# Sequence changes in a minibinder against a DUF4180 domain-containing protein

The target was a bacterial DUF4180 domain-containing protein.

Target sequence: MMTVNDVSLAVCASDGPALARDSDATDLLGELWGQDVDMIVIPTTRLADDFFVLSTRVAGEIIQKFVNYRMRVTVLGDMAEHLARSEAMASFVRESNRGTHLWFVPTLDELTERLNRP

Starting binder sequence: SPNSGFTEEEMKQILDILIILLGDLSSRKEKEEDLKKVQEGDVSEEVFKKLYEKYRKAVEKSQ

Backbone model:
């Protein structure tokens, strides 16, 4: 666990069980229980392909769980192919990145820079 | 701005997530009414544009 600008981050390993449904998010939240974490950082390789297909509702189900537990979320990794394949996903990513609760960034360096902005 | 080329399911999912992420910027009653409209009703291009811009503007003000 690392801290950037008073935000405690839990960075998930690139290898591990895929998040494909809401119970996978609940399991991950259970692993963090008692660890005063402000933001979970989830590599794109840990998300099932259906997460990136908005019509499957997988993204909404997973995100709802993190919001219910007041956990900020960053999806970390290269989104280029997902965004090129779906204008809906591109629009969603753009709007999510304007907020504070759910971000999509390509690298940990960019996440760190974003968290250090006043 | 939103694109009219989205499917209805894509529009519903975008709205569901944005309302979930940004609902604290609206009253609880207003949030519940918007979610009900999206989940139970047809989401036309006109409904999508109106709700999308509403929650997009809420994000800008929260900065």
């Amino acid at each position: 666990m690392m801290t950037v600008n008073d935000v405690s981050l839990a960075v998930c390993a690139s290898d591990g069980p895929a998040l494909a449904r809401d119970s996978d998010a609940t399991d991950l939240l259970g692993e963090l229980w008692g660890q005063d974490v402000d933001m979970i950082v989830i590599p794109t390789t840990r998300l099932a392909d259906d997460f990136f297909v908005l019509s499957t509702r997988v993204a909404g189900e997973i995100i709802q769980k993190f919001v219910n537990y007041r956990m900020r979320v960053t999806v970390l990794g290269d989104m280029a192919e997902h965004l090129a394949r779906s204008e809906a996903m591109a629009s969603f990513v753009r709007e999510s990145n304007r907020g504070t609760h759910l971000w999509f960034v390509p690298t940990l360096d960019e996440l760190t820079e974003r968290l250090n902005r006043p | 701005s939103p694109n009219s080329g989205f499917t209805e399911e894509e529009m519903k999912q975008i709205l569901d997530i944005l309302i979930i992420l940004l609902g604290d910027l609206s009253s609880r009653k207003e949030k519940e009414e918007d979610l009900k409209k999206v989940q139970e009703g047809d989401v036309s291009e006109e409904v999508f544009k109106k709700l999308y811009e509403k929650y997009r503007k809420a994000v800008e003000k929260s900065q």

Every structure here, and every verdict on whether a change strengthened, weakened or maintained binding, was computed rather than measured.

1. The starting binder served as the reference, the design a mutant had to beat. The change I14M replaced an isoleucine in the binder's first helix that rested against target L54 and A88. Predicted binding was about the same, and the change was not kept. Methionine held both contacts and also reached target F92, while binder Y52 lost a hydrogen bond to target E95. A flexible hydrophobic side chain seemed an adequate substitute here.

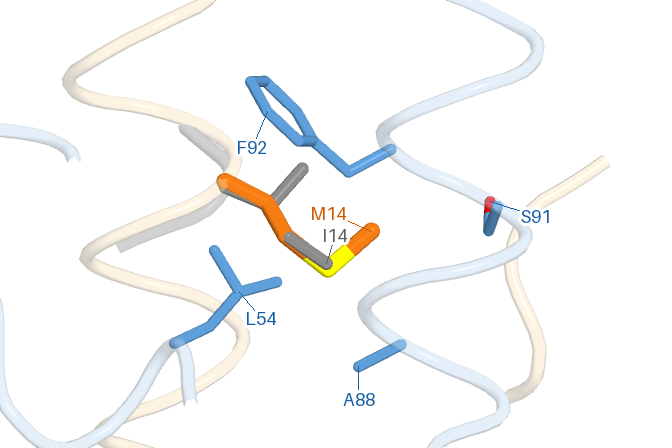
I14M beside target L54, A88, S91 and F92, with the old side chain in gray, the new one in orange and target residues in blue. Each close-up shows one of several predicted models, with close polar atoms joined by dashes; the description keeps to bonds found in a majority of the models.

2. This mutant combined S1Q and I20Q. At the binder's N-terminus, S1 had only grazed target R94, whereas I20 in the first helix lay against target Q64 and V67. The pair was predicted to diminish binding and was dropped. The mutant could not be placed on the target with confidence, so its contacts were unknown. Losing a hydrophobic partner for V67 was a plausible cause, but the effects of the two changes could not be separated.

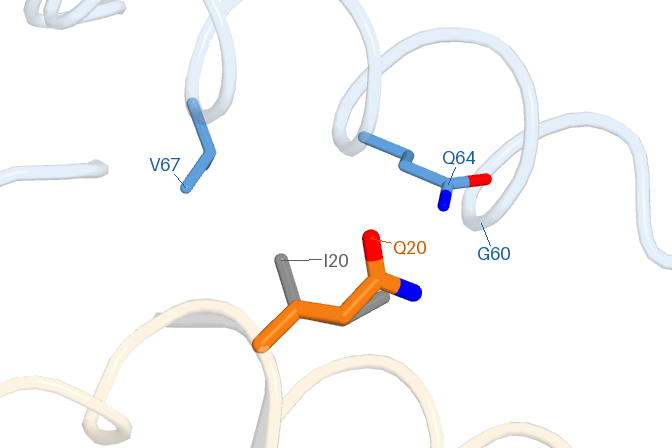
I20Q with target G60, Q64 and V67.

3. D16Y put an aromatic ring in place of a first-helix aspartate that formed a salt bridge with target R57. The mutant was a far better predicted binder and became the reference. Tyrosine gave up the salt bridge, lay over target G60 and hydrogen-bonded to target Q64, and binder I20 gained contact with target I63. Because glycine has no side chain, it leaves room on a helix surface for a ring. The gain could have come from that fit or from removing an aspartate, which is costly to shield from water and poorly suited to helices.

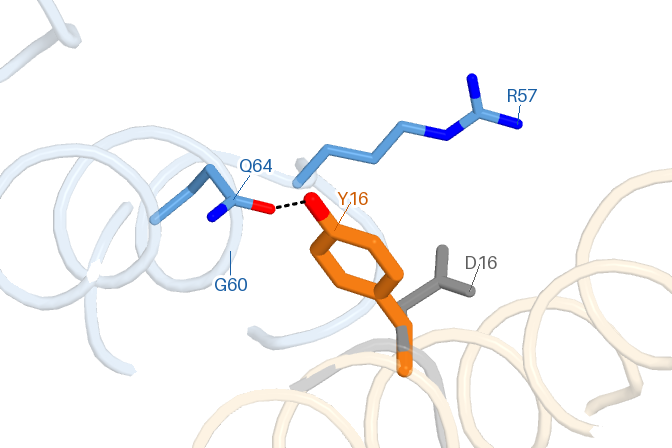
D16Y with target R57, G60 and Q64.

4. I17L altered a first-helix residue seated among target A59, G60, I63 and F92. It was predicted to boost binding greatly and joined D16Y in the reference. Leucine touched the same target residues, so the contacts alone did not explain the gain. Leucine branches one carbon farther from the backbone than isoleucine does, which may have improved the fit to this hydrophobic patch or steadied the binder's helix.

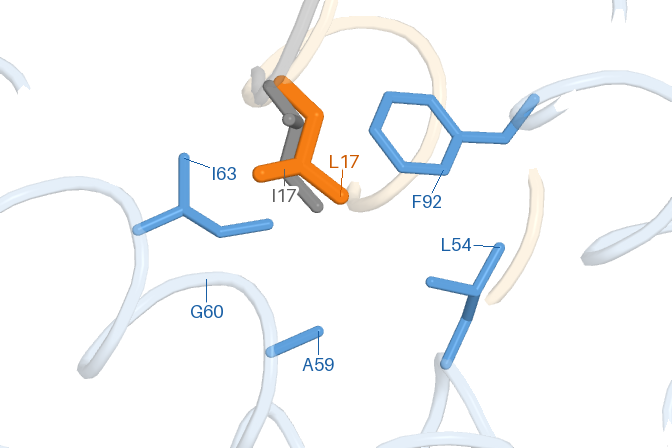
I17L among target L54, A59, G60, I63 and F92.

5. R56D reversed a charge in the binder's third helix, where arginine leaned on target E95 and sat near the similarly charged target R98. Predicted binding hardly moved, and R56 stayed. Aspartate formed a salt bridge with R98 but now placed its own negative charge beside E95, and binder E60 lost its bridge to R98. With opposite charges so close together on the target, the change appeared to trade one repulsion for another.

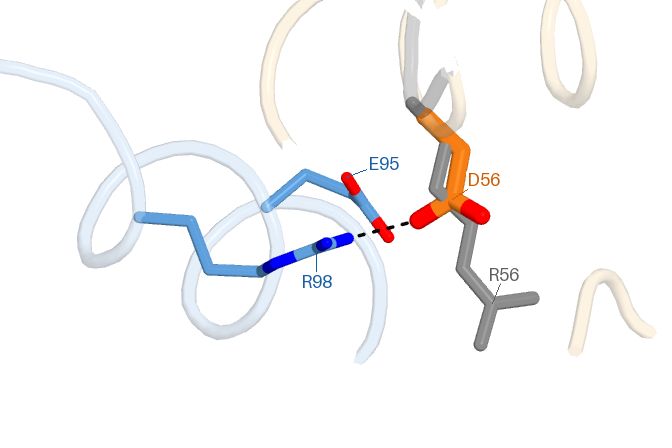
R56D with target E95 and R98.

6. K37L replaced a lysine in the binder's second helix that had no lasting contact with the target. The mutant came out level with the reference in predicted binding and was set aside. Leucine found no partner either, although binder F6 lost its contact with target S91. The position probably lay too far from the interface for added hydrophobicity to count.

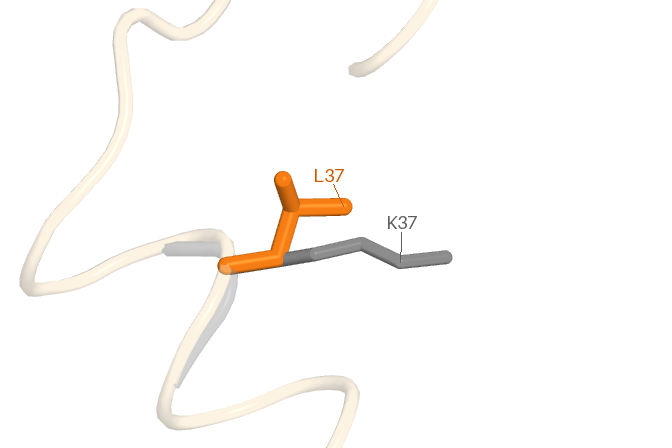
K37L, with no target residue near enough to draw.

7. F6V and I14W were made together. F6, in the binder's opening loop, had covered target E87, A88 and S91, and I14 had met target L54 and A88. The result was a far poorer predicted binder, and neither change was kept. Valine touched only A88. Tryptophan extended to target S91, F92 and E95, hydrogen-bonding to S91 and the backbone of A88, but binder L18 lost target F92 and binder L21 lost target H101. The large indole may have displaced its neighbors, the loss of the phenyl ring may have been costly, or both.

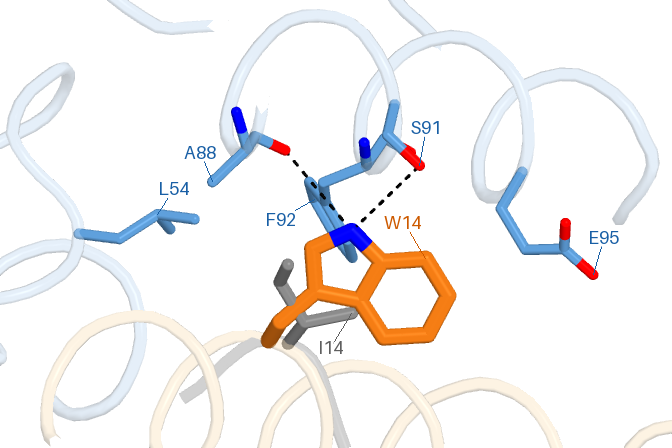
I14W among target L54, A88, S91, F92 and E95.

8. Y16W enlarged the binder ring that lay over target G60 and hydrogen-bonded to target Q64. The change was predicted to leave binding much as it was, so tyrosine remained. Tryptophan only brushed Q64, and binder L17 lost contact with target A59. That the tyrosine's contacts could go at so little cost suggested that its advantage over aspartate owed much to the removal of the acidic side chain.

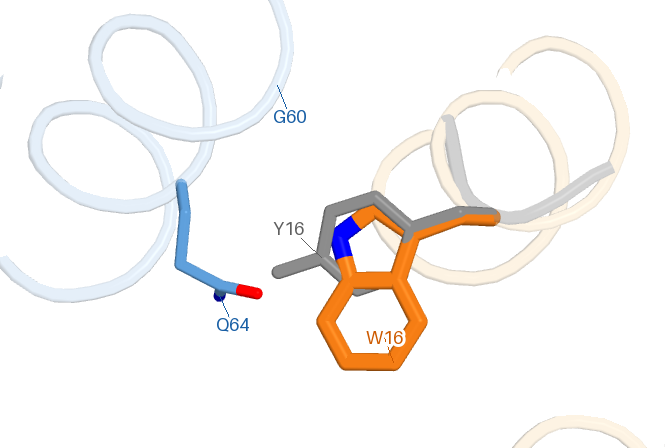
Y16W with target G60 and Q64.

9. I20N put a small amide in the first helix, where isoleucine had rested against target Q64 and V67. It was predicted to diminish binding sharply and was rejected. Asparagine kept Q64 but lost V67, and a new hydrogen bond from binder Y52 to target S91 did not make up the difference. Together with the earlier mutant containing I20Q, this pointed to a need for a nonpolar side chain opposite V67.

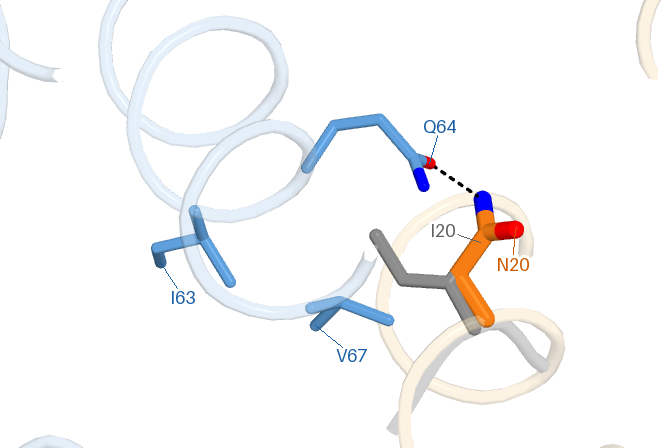
I20N with target I63, Q64 and V67.

10. E10Q removed the charge from a first-helix glutamate that touched target A88, while nearly preserving its shape. This made a much poorer predicted binder, and E10 was retained. The binder adopted a different pose, in which glutamine made only glancing contact with target T100. The negative charge may have helped to favor the original orientation, although a contact with alanine did not reveal how.

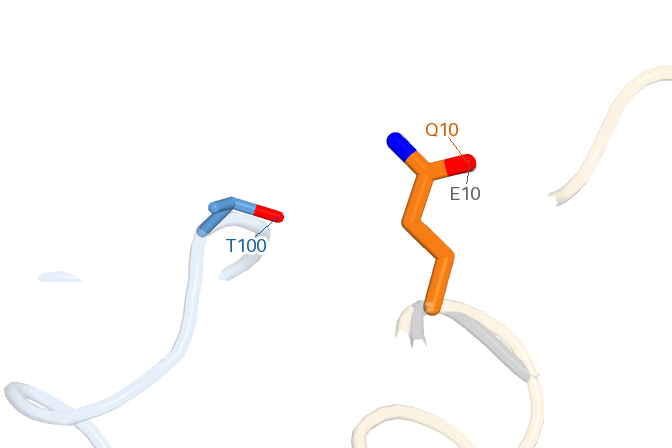
E10Q near target T100, with the old binder laid onto the new pose.

11. S1T added a methyl group to the binder's first residue, which in the current reference just skimmed target S91. Predicted binding was essentially unaffected, and serine stayed. Threonine made no persistent contact with the target. Chain ends are often mobile, and this one seemed to contribute little with either small polar residue.

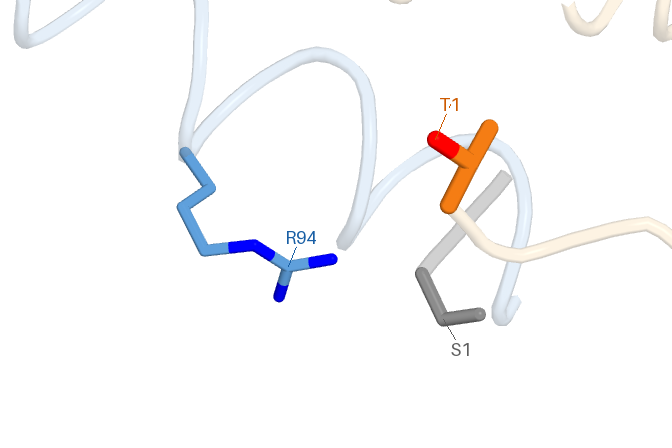
S1T near target R94.

12. This mutant paired S44T with Y52L. S44 sat in a binder loop without a regular target partner, while Y52 in the third helix lay against target E95 and hydrogen-bonded to it. The pair was predicted to boost binding, and both changes entered the reference. T44 also stayed clear of the target, and L52 kept the contact with E95 without the hydrogen bond, which was evidently dispensable. Its place at the interface made Y52L the likelier contributor, but neither change was tested alone.

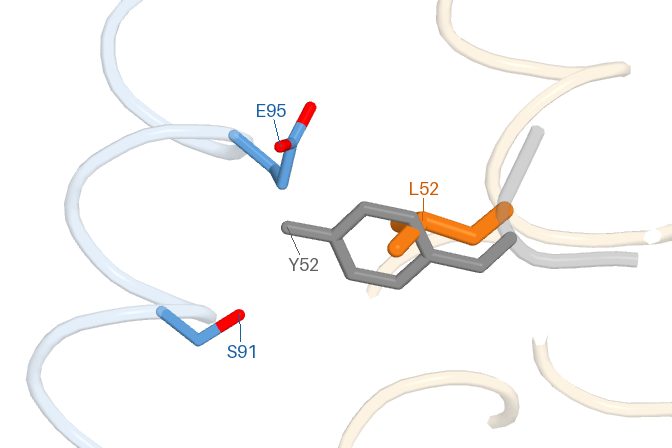
Y52L with target S91 and E95.

13. L22N exchanged a first-helix leucine, in faint contact with target G99, for a polar residue. The mutant was a comparable predicted binder and was not carried forward. Asparagine touched G99 just as lightly. Unlike binder position 20, this site apparently buried too little surface against the target for hydrophobicity to matter.

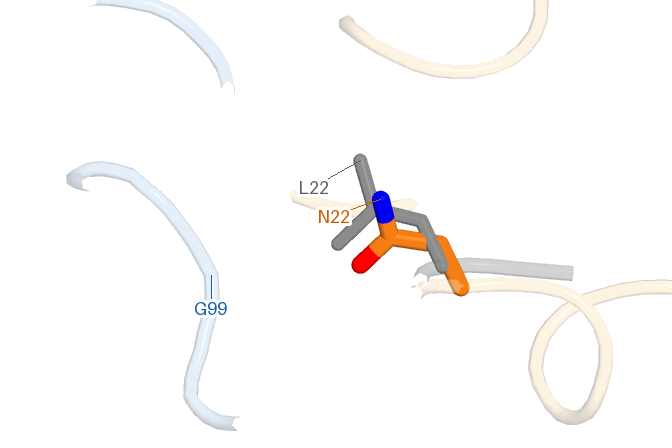
L22N near target G99.

14. I14L and L18F altered neighboring turns of the first helix, where I14 met target L54 and A88 and L18 met target F92 and E95. Together they were predicted to diminish binding severely, and both were discarded. The new residues kept those partners, and L14 added F92. However, binder F6, L17 and L52 lost their contacts with target S91, A59 and E95, respectively. Crowding around F92 may have loosened the rest of the interface. Since methionine had been tolerated at position 14, the bulkier F18 was a reasonable suspect, though an unproven one.

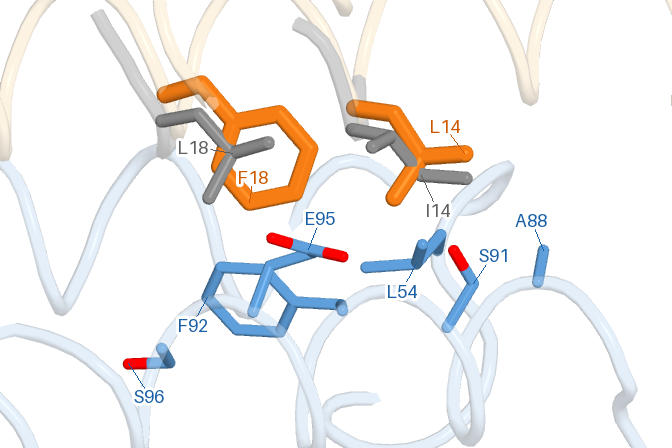
I14L and L18F among target L54, A88, S91, F92, E95 and S96.

15. L18N changed only the binder leucine that lay against target F92 and E95. The mutant was a poorer predicted binder, so leucine stayed. Asparagine scarcely reached either residue, binder L17 lost target A59, and binder E60 lost its salt bridge with target R98. A short polar amide was probably a poor replacement for the hydrocarbon surface that had covered the F92 ring.

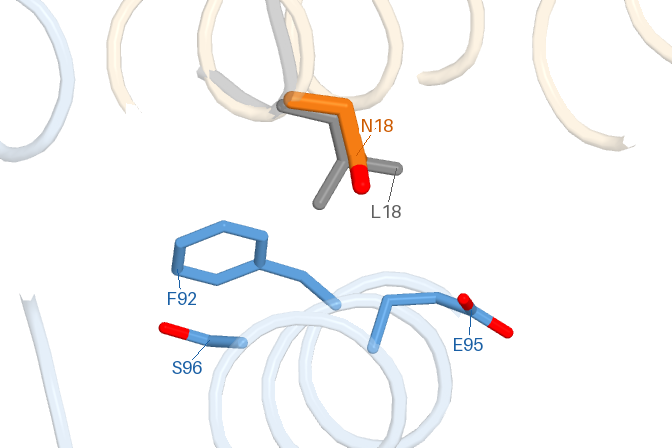
L18N with target F92, E95 and S96.

16. E10V and E60W replaced two binder glutamates with hydrophobic residues. E10 had touched target A88, and E60 in the third helix had formed a salt bridge with target R98. Predicted binding fell steeply, and the reference stood. Valine contacted target S55 instead of A88, while tryptophan found no stable partner. Either change could have been responsible, although the result agreed with E10Q in suggesting that position 10 depended on its glutamate.

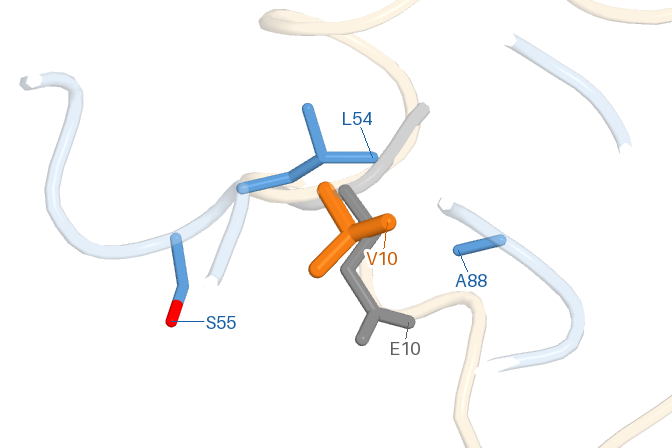
E10V with target L54, S55 and A88.

17. E53D shortened an acidic side chain in the third helix that had no sustained contact with the target. No appreciable effect on binding was predicted, and the change was left out. Aspartate also stayed off the target. Keeping the same charge at a site outside the interface presumably left the binding surface much as before.

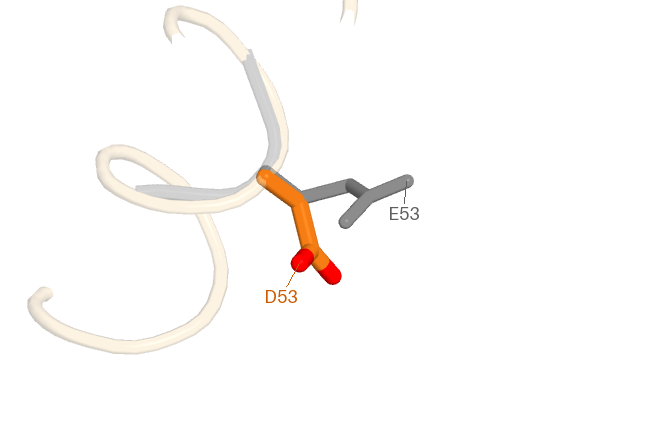
E53D, with no target residue close enough to show.

18. L21W enlarged a first-helix leucine nestled among target I63, F92, H101 and L102. The mutant was a far poorer predicted binder and was not kept. Tryptophan retained I63, H101 and L102 and reached target V67 and V73, but it lost F92, and the salt bridge between binder E60 and target R98 disappeared. The pocket seemed sized for leucine, with the indole reaching new residues at the expense of the existing fit.

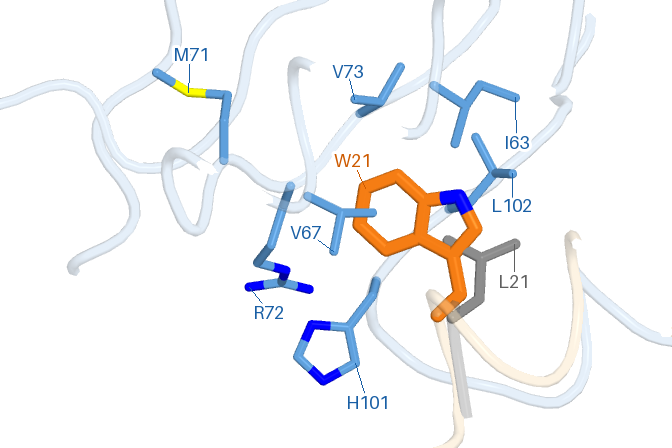
L21W among target I63, V67, V73, H101 and L102.

19. N3Y was combined with Y16K. N3, in the binder's opening loop, had no consistent target contact, while Y16 covered target G60 and hydrogen-bonded to target Q64. Predicted binding held roughly steady, and the reference was unchanged. Y3 grazed target S91, K16 made only slight contact with G60 and Q64, and binder I20 lost target I63. Unless N3Y masked a loss, position 16 did not require a ring, which again suggested that removing the aspartate had mattered most.

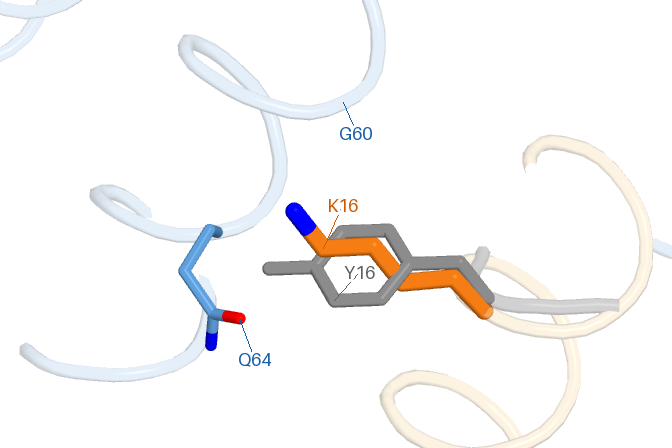
Y16K with target G60 and Q64.

The best design overall was mutant 12, which carried D16Y, I17L, S44T and Y52L. It was a far better predicted binder than the starting design, and its interface was modelled with confidence.

Final binder sequence: SPNSGFTEEEMKQILYLLIILLGDLSSRKEKEEDLKKVQEGDVTEEVFKKLLEKYRKAVEKSQ

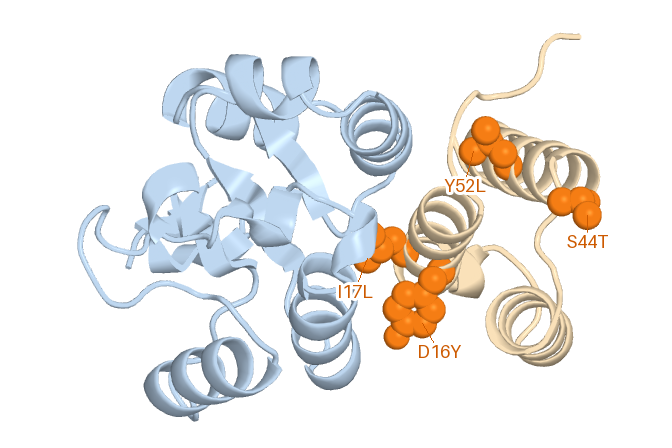
The final complex, with the target in pale blue, the binder in pale orange and the side chains that differ from the start as orange spheres.

Against this target, the predictions favored a first helix with a face of medium-sized aliphatic side chains. Binder I14 met target L54 and A88, and methionine served about as well. Binder L17 sat against target A59, G60, I63 and F92, where leucine was strongly preferred to isoleucine. Binder L18 and L21 also surrounded target F92, and binder I20 covered target I63, Q64 and V67.

Around that core, the predictions favored glutamate at binder position 10 and tyrosine over aspartate at 16, where tryptophan, and lysine alongside N3Y, did comparably well. Leucine at 52, facing target E95, was favored together with threonine at 44. The best design also kept binder F6 over target E87, A88 and S91, and salt bridges from binder E9 and E60 to target R57 and R98, respectively, though none of those binder residues was changed alone.

The predictions argued against polar amides at binder positions 18 and 20, a neutral residue at 10 and tryptophan at 21, as well as the pairs F6V with I14W and I14L with L18F. The single changes at peripheral positions 1, 22, 37 and 53 made little difference. In the hydrophobic core, a side chain of suitable size and shape appeared to serve predicted binding better than one that reached more of the target.